Q: What surface of the target does this binder cover?

A: A mostly helical patch, with adjoining loops, on the omega subunit of DNA-directed RNA polymerase from Lactobacillales. Every structure and effect here is predicted, not measured.

Q: The target sequence is: MLLEPSLDRLMDRIDSQYSLVMLAAKRAHQLDEAEDLADERLLDHYKSERNIGKALEEIESGDLVIDSSKLKGE

The starting antibody Fv is: VH: EVQLVQSGAEVKKPGSSVKVSCKASGGSFRRHIYSWVRQAPGQGLEWMGAILLILDAANYAQKFQGRVTITADESTSTAYMELSSLRSEDTAVYYCARLPRRRNKDHYWGQGTLVTVSS VL: NFMLTQPHSVSESPGKTVTISCTRSSGSISSNYVQWYQQRPGSAPTTVIYENNKRASGVPDRFSGSIDSSSNSASLTISGLKTEDEADYYCQSLDSSDVEFIFGGGTKLTVL

How do we tell their residues apart?

A: HC and LC mark the binder's heavy and light chains, numbered sequentially rather than by an antibody scheme. Each variant is compared with the parent, the best design so far.

Q: What would you expect HC L55I to do to binding?

A: Probably nothing, so the parent stays. Neither version of this CDR-H2 residue gives a reliable pose, leaving no contacts to compare.

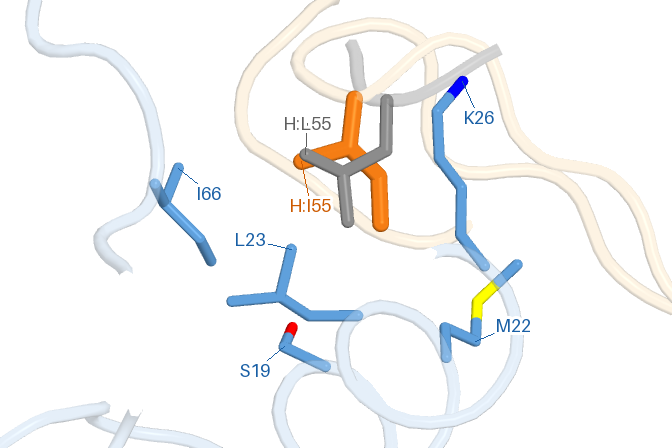
HC L55I with target Met22, Leu23 and Ile66, showing the old side chain in gray, the new in orange and target residues in blue. In every panel, a dashed line is a polar contact in that particular model; the discussion ignores those that don't recur across predictions.

Q: Is HC I33Y with LC N32D likely to hurt the interaction?

A: Yes, it likely does. These CDR-H1 and CDR-L1 changes leave the pose uncertain, so contacts cannot explain why.

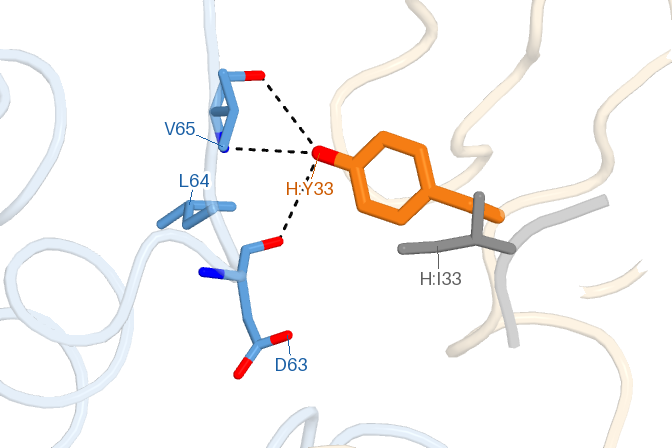
HC I33Y with target Asp63, Leu64 and Val65, the parent laid onto the variant's pose.

Q: Would LC S96I with LC S97K hurt the binder's grip?

A: No, the predicted grip improves greatly, and a defined pose emerges. In CDR-L3, LC Ile96 rests against target Val21 and Leu56, a nonpolar patch that plausibly suits it better than serine. LC Lys97 hydrogen-bonds through its backbone to target Arg50, despite their like charges. Neither change earns sole credit, and both carry forward.

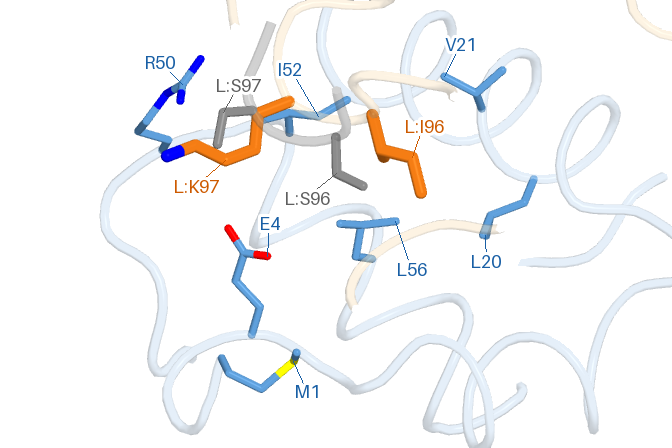
LC S96I and S97K with target Val21, Arg50, Ile52 and Leu56.

Q: Does HC R102L with LC I96S improve complementarity?

A: No, modelled binding is far worse and the pose becomes uncertain. In the parent, HC Arg102 of CDR-H3 grazes target Met11, Asp15 and Ser16, while LC Ile96 covers target Val21 and Leu56. Losing the charge, the packing or both could matter.

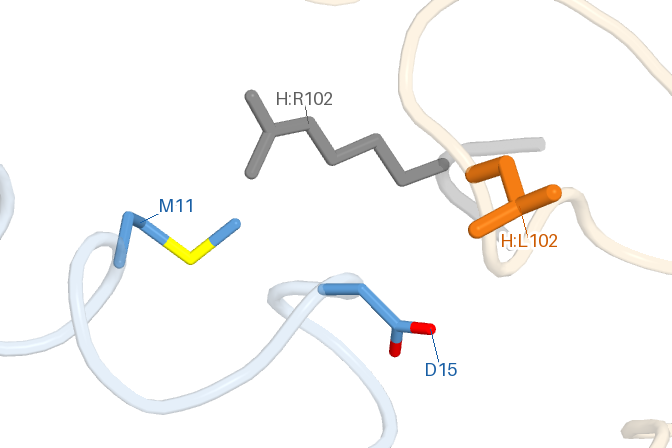
HC R102L with target Met11 and Asp15.

Q: What should HC I33H do to binding?

A: Probably weaken it greatly. HC Ile33 lies against target Tyr18 and Met22, whereas histidine yields no dependable pose. A polar ring may fit this hydrophobic spot poorly.

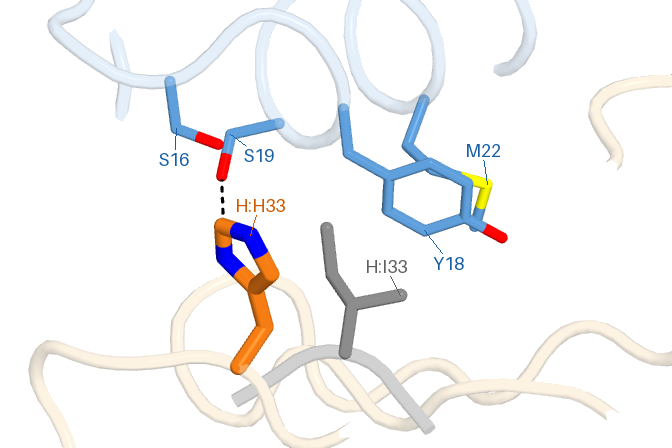
HC I33H with target Tyr18 and Met22.

Q: Is HC I51L likely to hurt?

A: No, the interaction probably stays the same, and the parent stands. Either side chain at this CDR-H2 position only brushes target Met22. Elsewhere, HC Arg103 gains contact with target Asp15, while HC Ile33 and Leu55 lose theirs with target Met22.

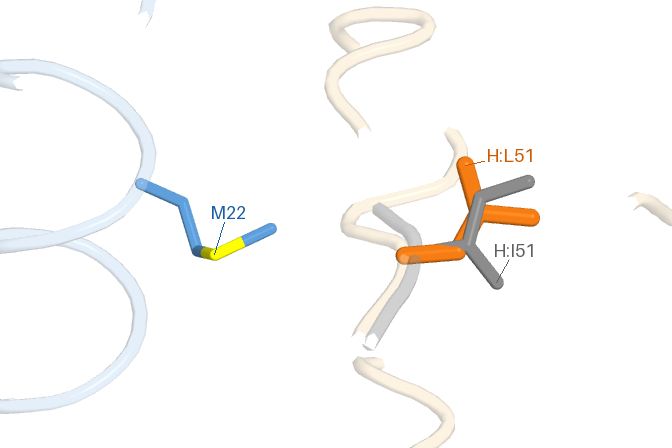
HC I51L with target Met22.

Q: Would LC K97H loosen the grip?

A: No, predicted binding holds steady, so lysine stays. Histidine keeps the backbone hydrogen bond to target Arg50, removes the like-charge pairing and touches target Ile52 and Leu56. Those apparent gains bring no clear benefit, so perhaps the backbone matters more here.

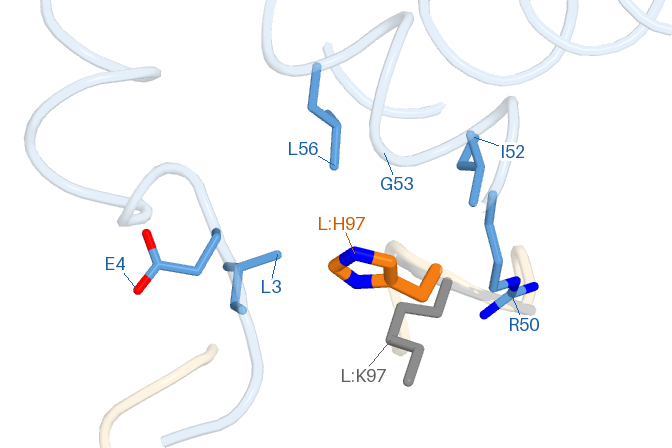
LC K97H with target Arg50, Ile52 and Leu56.

Q: Does HC L55V with HC P100L improve the fit?

A: No, computed binding worsens. HC Val55 keeps leucine's contact with target Ile66 and its backbone bond to target Lys26, but no longer reaches target Met22 and Leu23. In CDR-H3, HC Leu100 trades proline's packing against target Tyr18 for a backbone bond to target Ser16. New contacts elsewhere, with target Ser19 and Lys26, apparently fail to compensate.

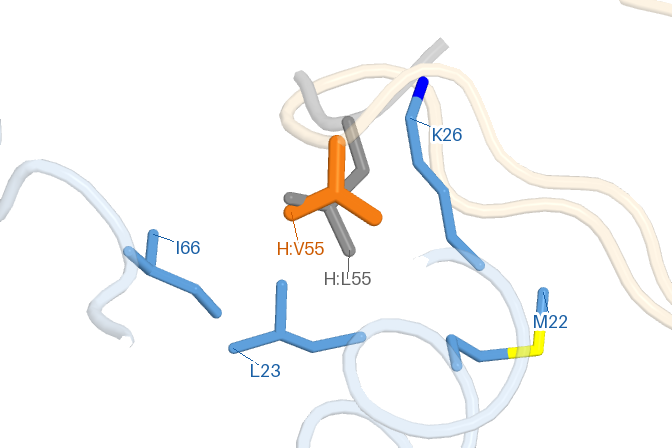
HC L55V with target Met22, Leu23, Lys26 and Ile66.

Q: What would you expect from LC L94Q?

A: Probably much weaker binding. LC Leu94 in CDR-L3 sits against target Gln17 and Tyr18, and with glutamine the binder cannot be placed reliably. A polar amide seems a poor substitute beside that aromatic ring.

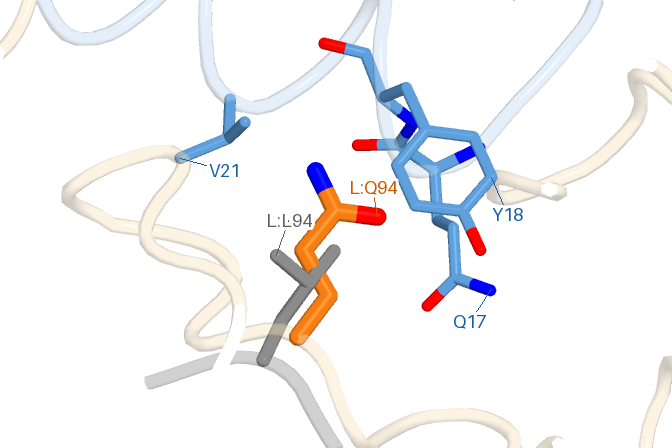
LC L94Q with target Gln17, Tyr18 and Val21, the variant laid onto the parent's pose.

Q: Is HC L55F with LC S30N likely to hurt?

A: Yes, the predicted loss is large, despite some contacts gained nearby. HC Phe55 keeps target Leu23 and reaches Ile14 and Leu71, but gives up target Met22, Ile66 and the bond to Lys26. LC position 30 has no consistent contact either way, so the ring is the likelier cause, though it is not isolated.

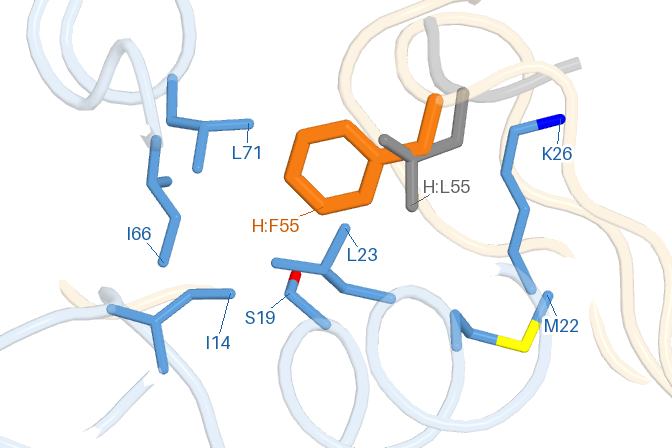
HC L55F with target Ile14, Met22, Leu23, Ile66 and Leu71.

Q: Would HC I54R with LC D98S hurt the grip?

A: Yes, it is expected to weaken. HC Ile54 touches target Lys70 and Leu71, whereas arginine lies against target Ile66 and hydrogen-bonds to its backbone. LC Ser98 forfeits aspartate's salt bridge to target Arg50, and HC Arg31 loses packing too. Either change could be responsible.

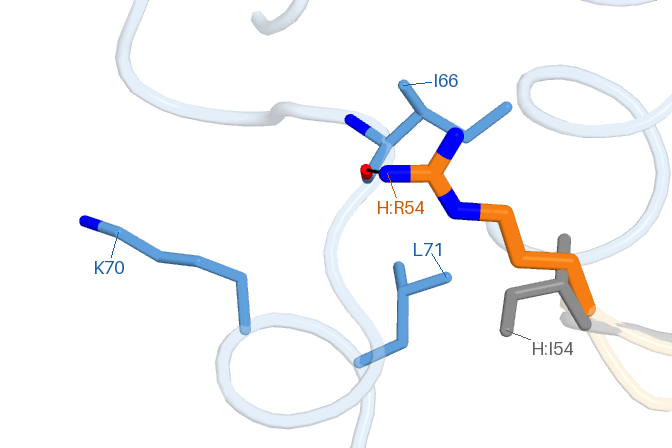
HC I54R with target Ile66, Lys70 and Leu71.

Q: Does LC L94Y with LC I96N improve complementarity?

A: No, predicted binding falls sharply, with no trustworthy pose. The parent's leucine and isoleucine together cover target Gln17, Tyr18, Val21 and Leu56. Tyrosine may be too bulky there, asparagine too polar, or both.

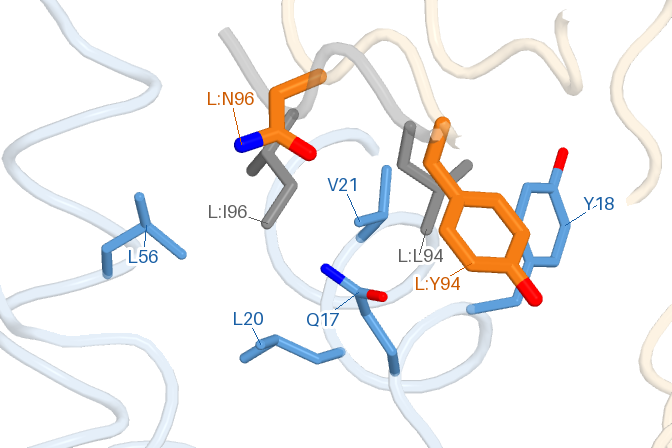
LC L94Y and I96N with target Gln17, Tyr18, Val21 and Leu56.

Q: What should LC I96V do to binding?

A: Probably weaken it. Valine still meets target Val21 but misses Leu56, while elsewhere LC Tyr33 gains a backbone bond to target Gln17 and HC Arg31 leaves target Leu71. This single change suggests that reach matters as well as hydrophobicity.

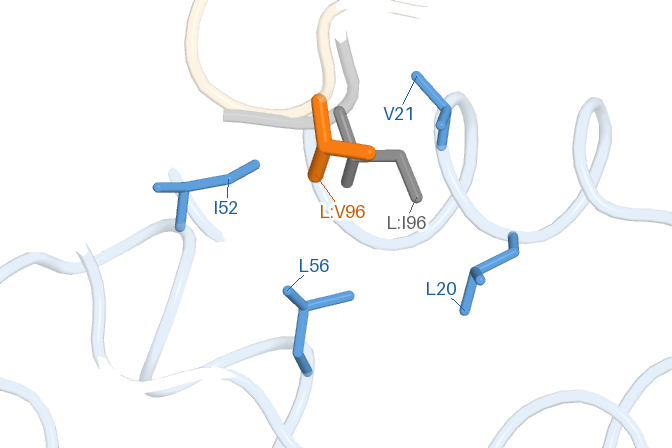
LC I96V with target Val21 and Leu56.

Q: Is HC P100L alone likely to hurt?

A: Yes, it likely hurts badly. Proline nestles against target Tyr18 and may hold CDR-H3 in shape, while leucine leaves the pose unresolved. The contacts do not explain why the loss is smaller alongside HC L55V.

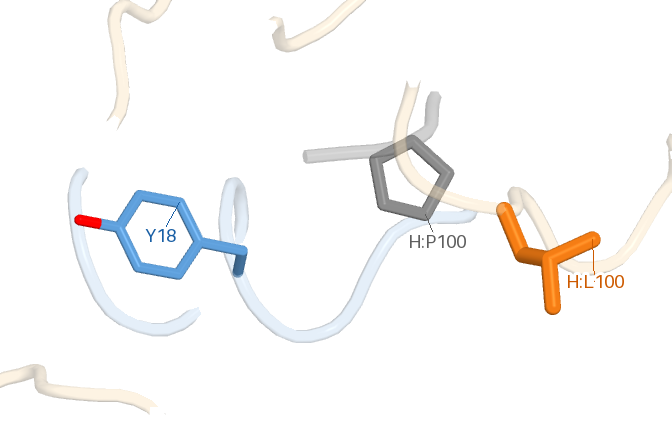
HC P100L with target Tyr18.

Q: Would HC H107E loosen the grip?

A: No, the predicted grip improves, and this variant becomes the parent. In CDR-H3, histidine only skims target Tyr18 and glutamate makes no lasting contact, while HC Ile54 loses touch with target Leu71. These contacts do not account for the gain.

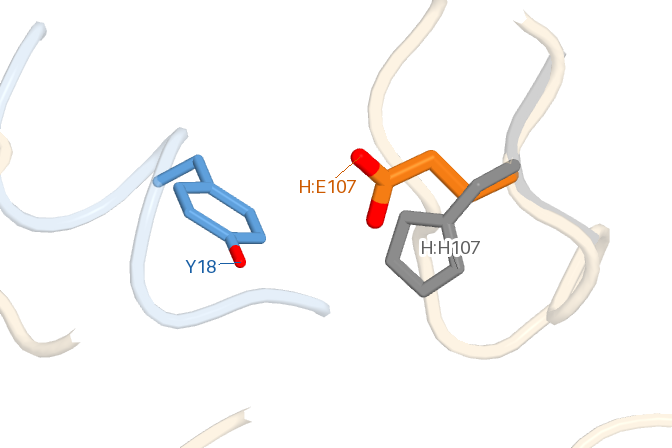
HC H107E with target Tyr18.

Q: Does HC L55W with LC F101I improve the fit?

A: No, modelled binding is far worse. HC Trp55 keeps target Leu23, Ile66 and the bond to Lys26, but swaps target Met22 for Ser19 and Leu71. In CDR-L3, LC Ile101 touches target Tyr18 as phenylalanine does, and LC Gln92 gains a hydrogen bond to that tyrosine. Tryptophan's bulk or the lost phenyl ring might matter, but the contacts do not settle it.

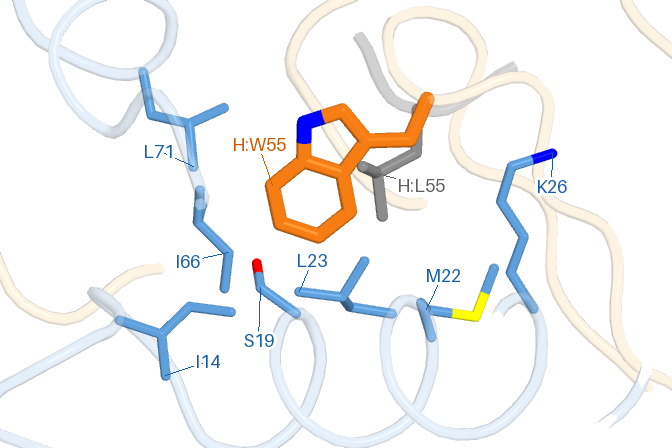
HC L55W with target Ser19, Met22, Leu23, Ile66 and Leu71.

Q: What would you expect from HC R31N with HC I33V?

A: Probably stronger binding, and both CDR-H1 changes carry forward. HC position 31 shifts its faint contact from target Ser69 to Ser19, and HC Val33 keeps target Tyr18 but releases Met22. HC Leu52, Ile54 and Arg101 gain packing against target Ser19, Ile66 and Asp15, respectively. Smaller side chains may let the neighboring loops settle closer, though neither change can be credited alone.

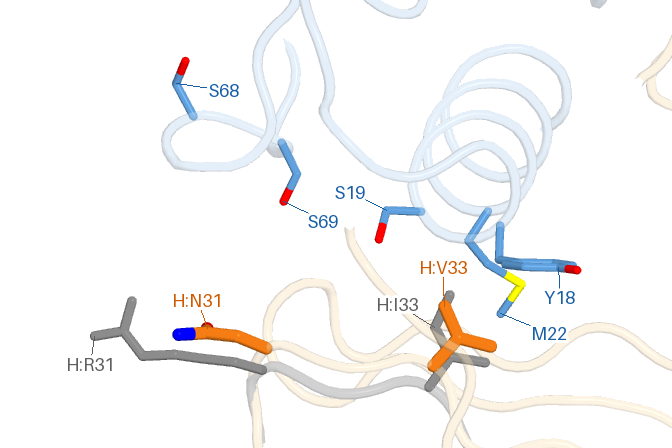
HC R31N and I33V with target Tyr18, Ser19, Met22 and Ser69.

Q: Which design is best overall?

A: The one combining LC S96I and S97K with HC R31N, I33V and H107E. It is predicted to bind far better than the start, with a confidently modelled interface.

Its sequence is: VH: EVQLVQSGAEVKKPGSSVKVSCKASGGSFRNHVYSWVRQAPGQGLEWMGAILLILDAANYAQKFQGRVTITADESTSTAYMELSSLRSEDTAVYYCARLPRRRNKDEYWGQGTLVTVSS VL: NFMLTQPHSVSESPGKTVTISCTRSSGSISSNYVQWYQQRPGSAPTTVIYENNKRASGVPDRFSGSIDSSSNSASLTISGLKTEDEADYYCQSLDIKDVEFIFGGGTKLTVL

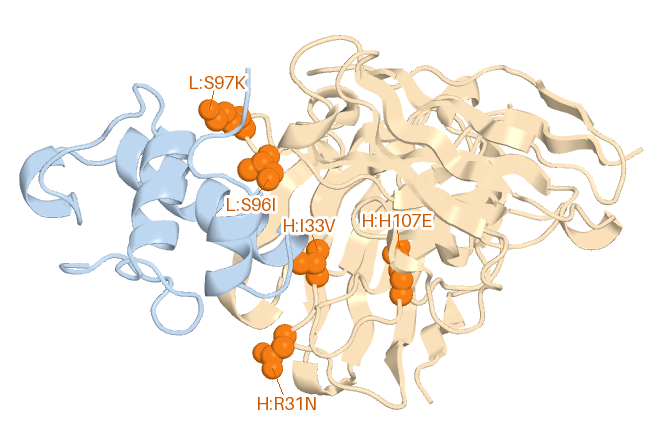
The whole final complex, with the target pale blue, the binder pale orange and side chains that differ from the start as orange spheres.

Q: What does this target want from a binder?

A: The predictions favor closely sized nonpolar side chains along its helices. Target Tyr18 is surrounded by HC Val33, Leu99 and Pro100 and LC Leu94 and Phe101. LC Ile96 spans target Val21 and Leu56, and HC Leu55 fits among target Met22, Leu23 and Ile66.

Around that core, the favored design pairs opposite charges: HC Arg101 and Arg103 with target Asp15, and LC Asp98 with target Arg50. LC position 97 bonds through its backbone and accepts lysine or histidine, while glutamate is preferred to histidine at HC position 107 without any steady contact.

The predictions argue against histidine at HC position 33, glutamine at LC position 94, shortening LC Ile96 or replacing HC Pro100 with leucine. Aromatic rings at HC position 55 and removal of the LC Asp98 charge also look unfavorable, though that evidence comes only from paired changes.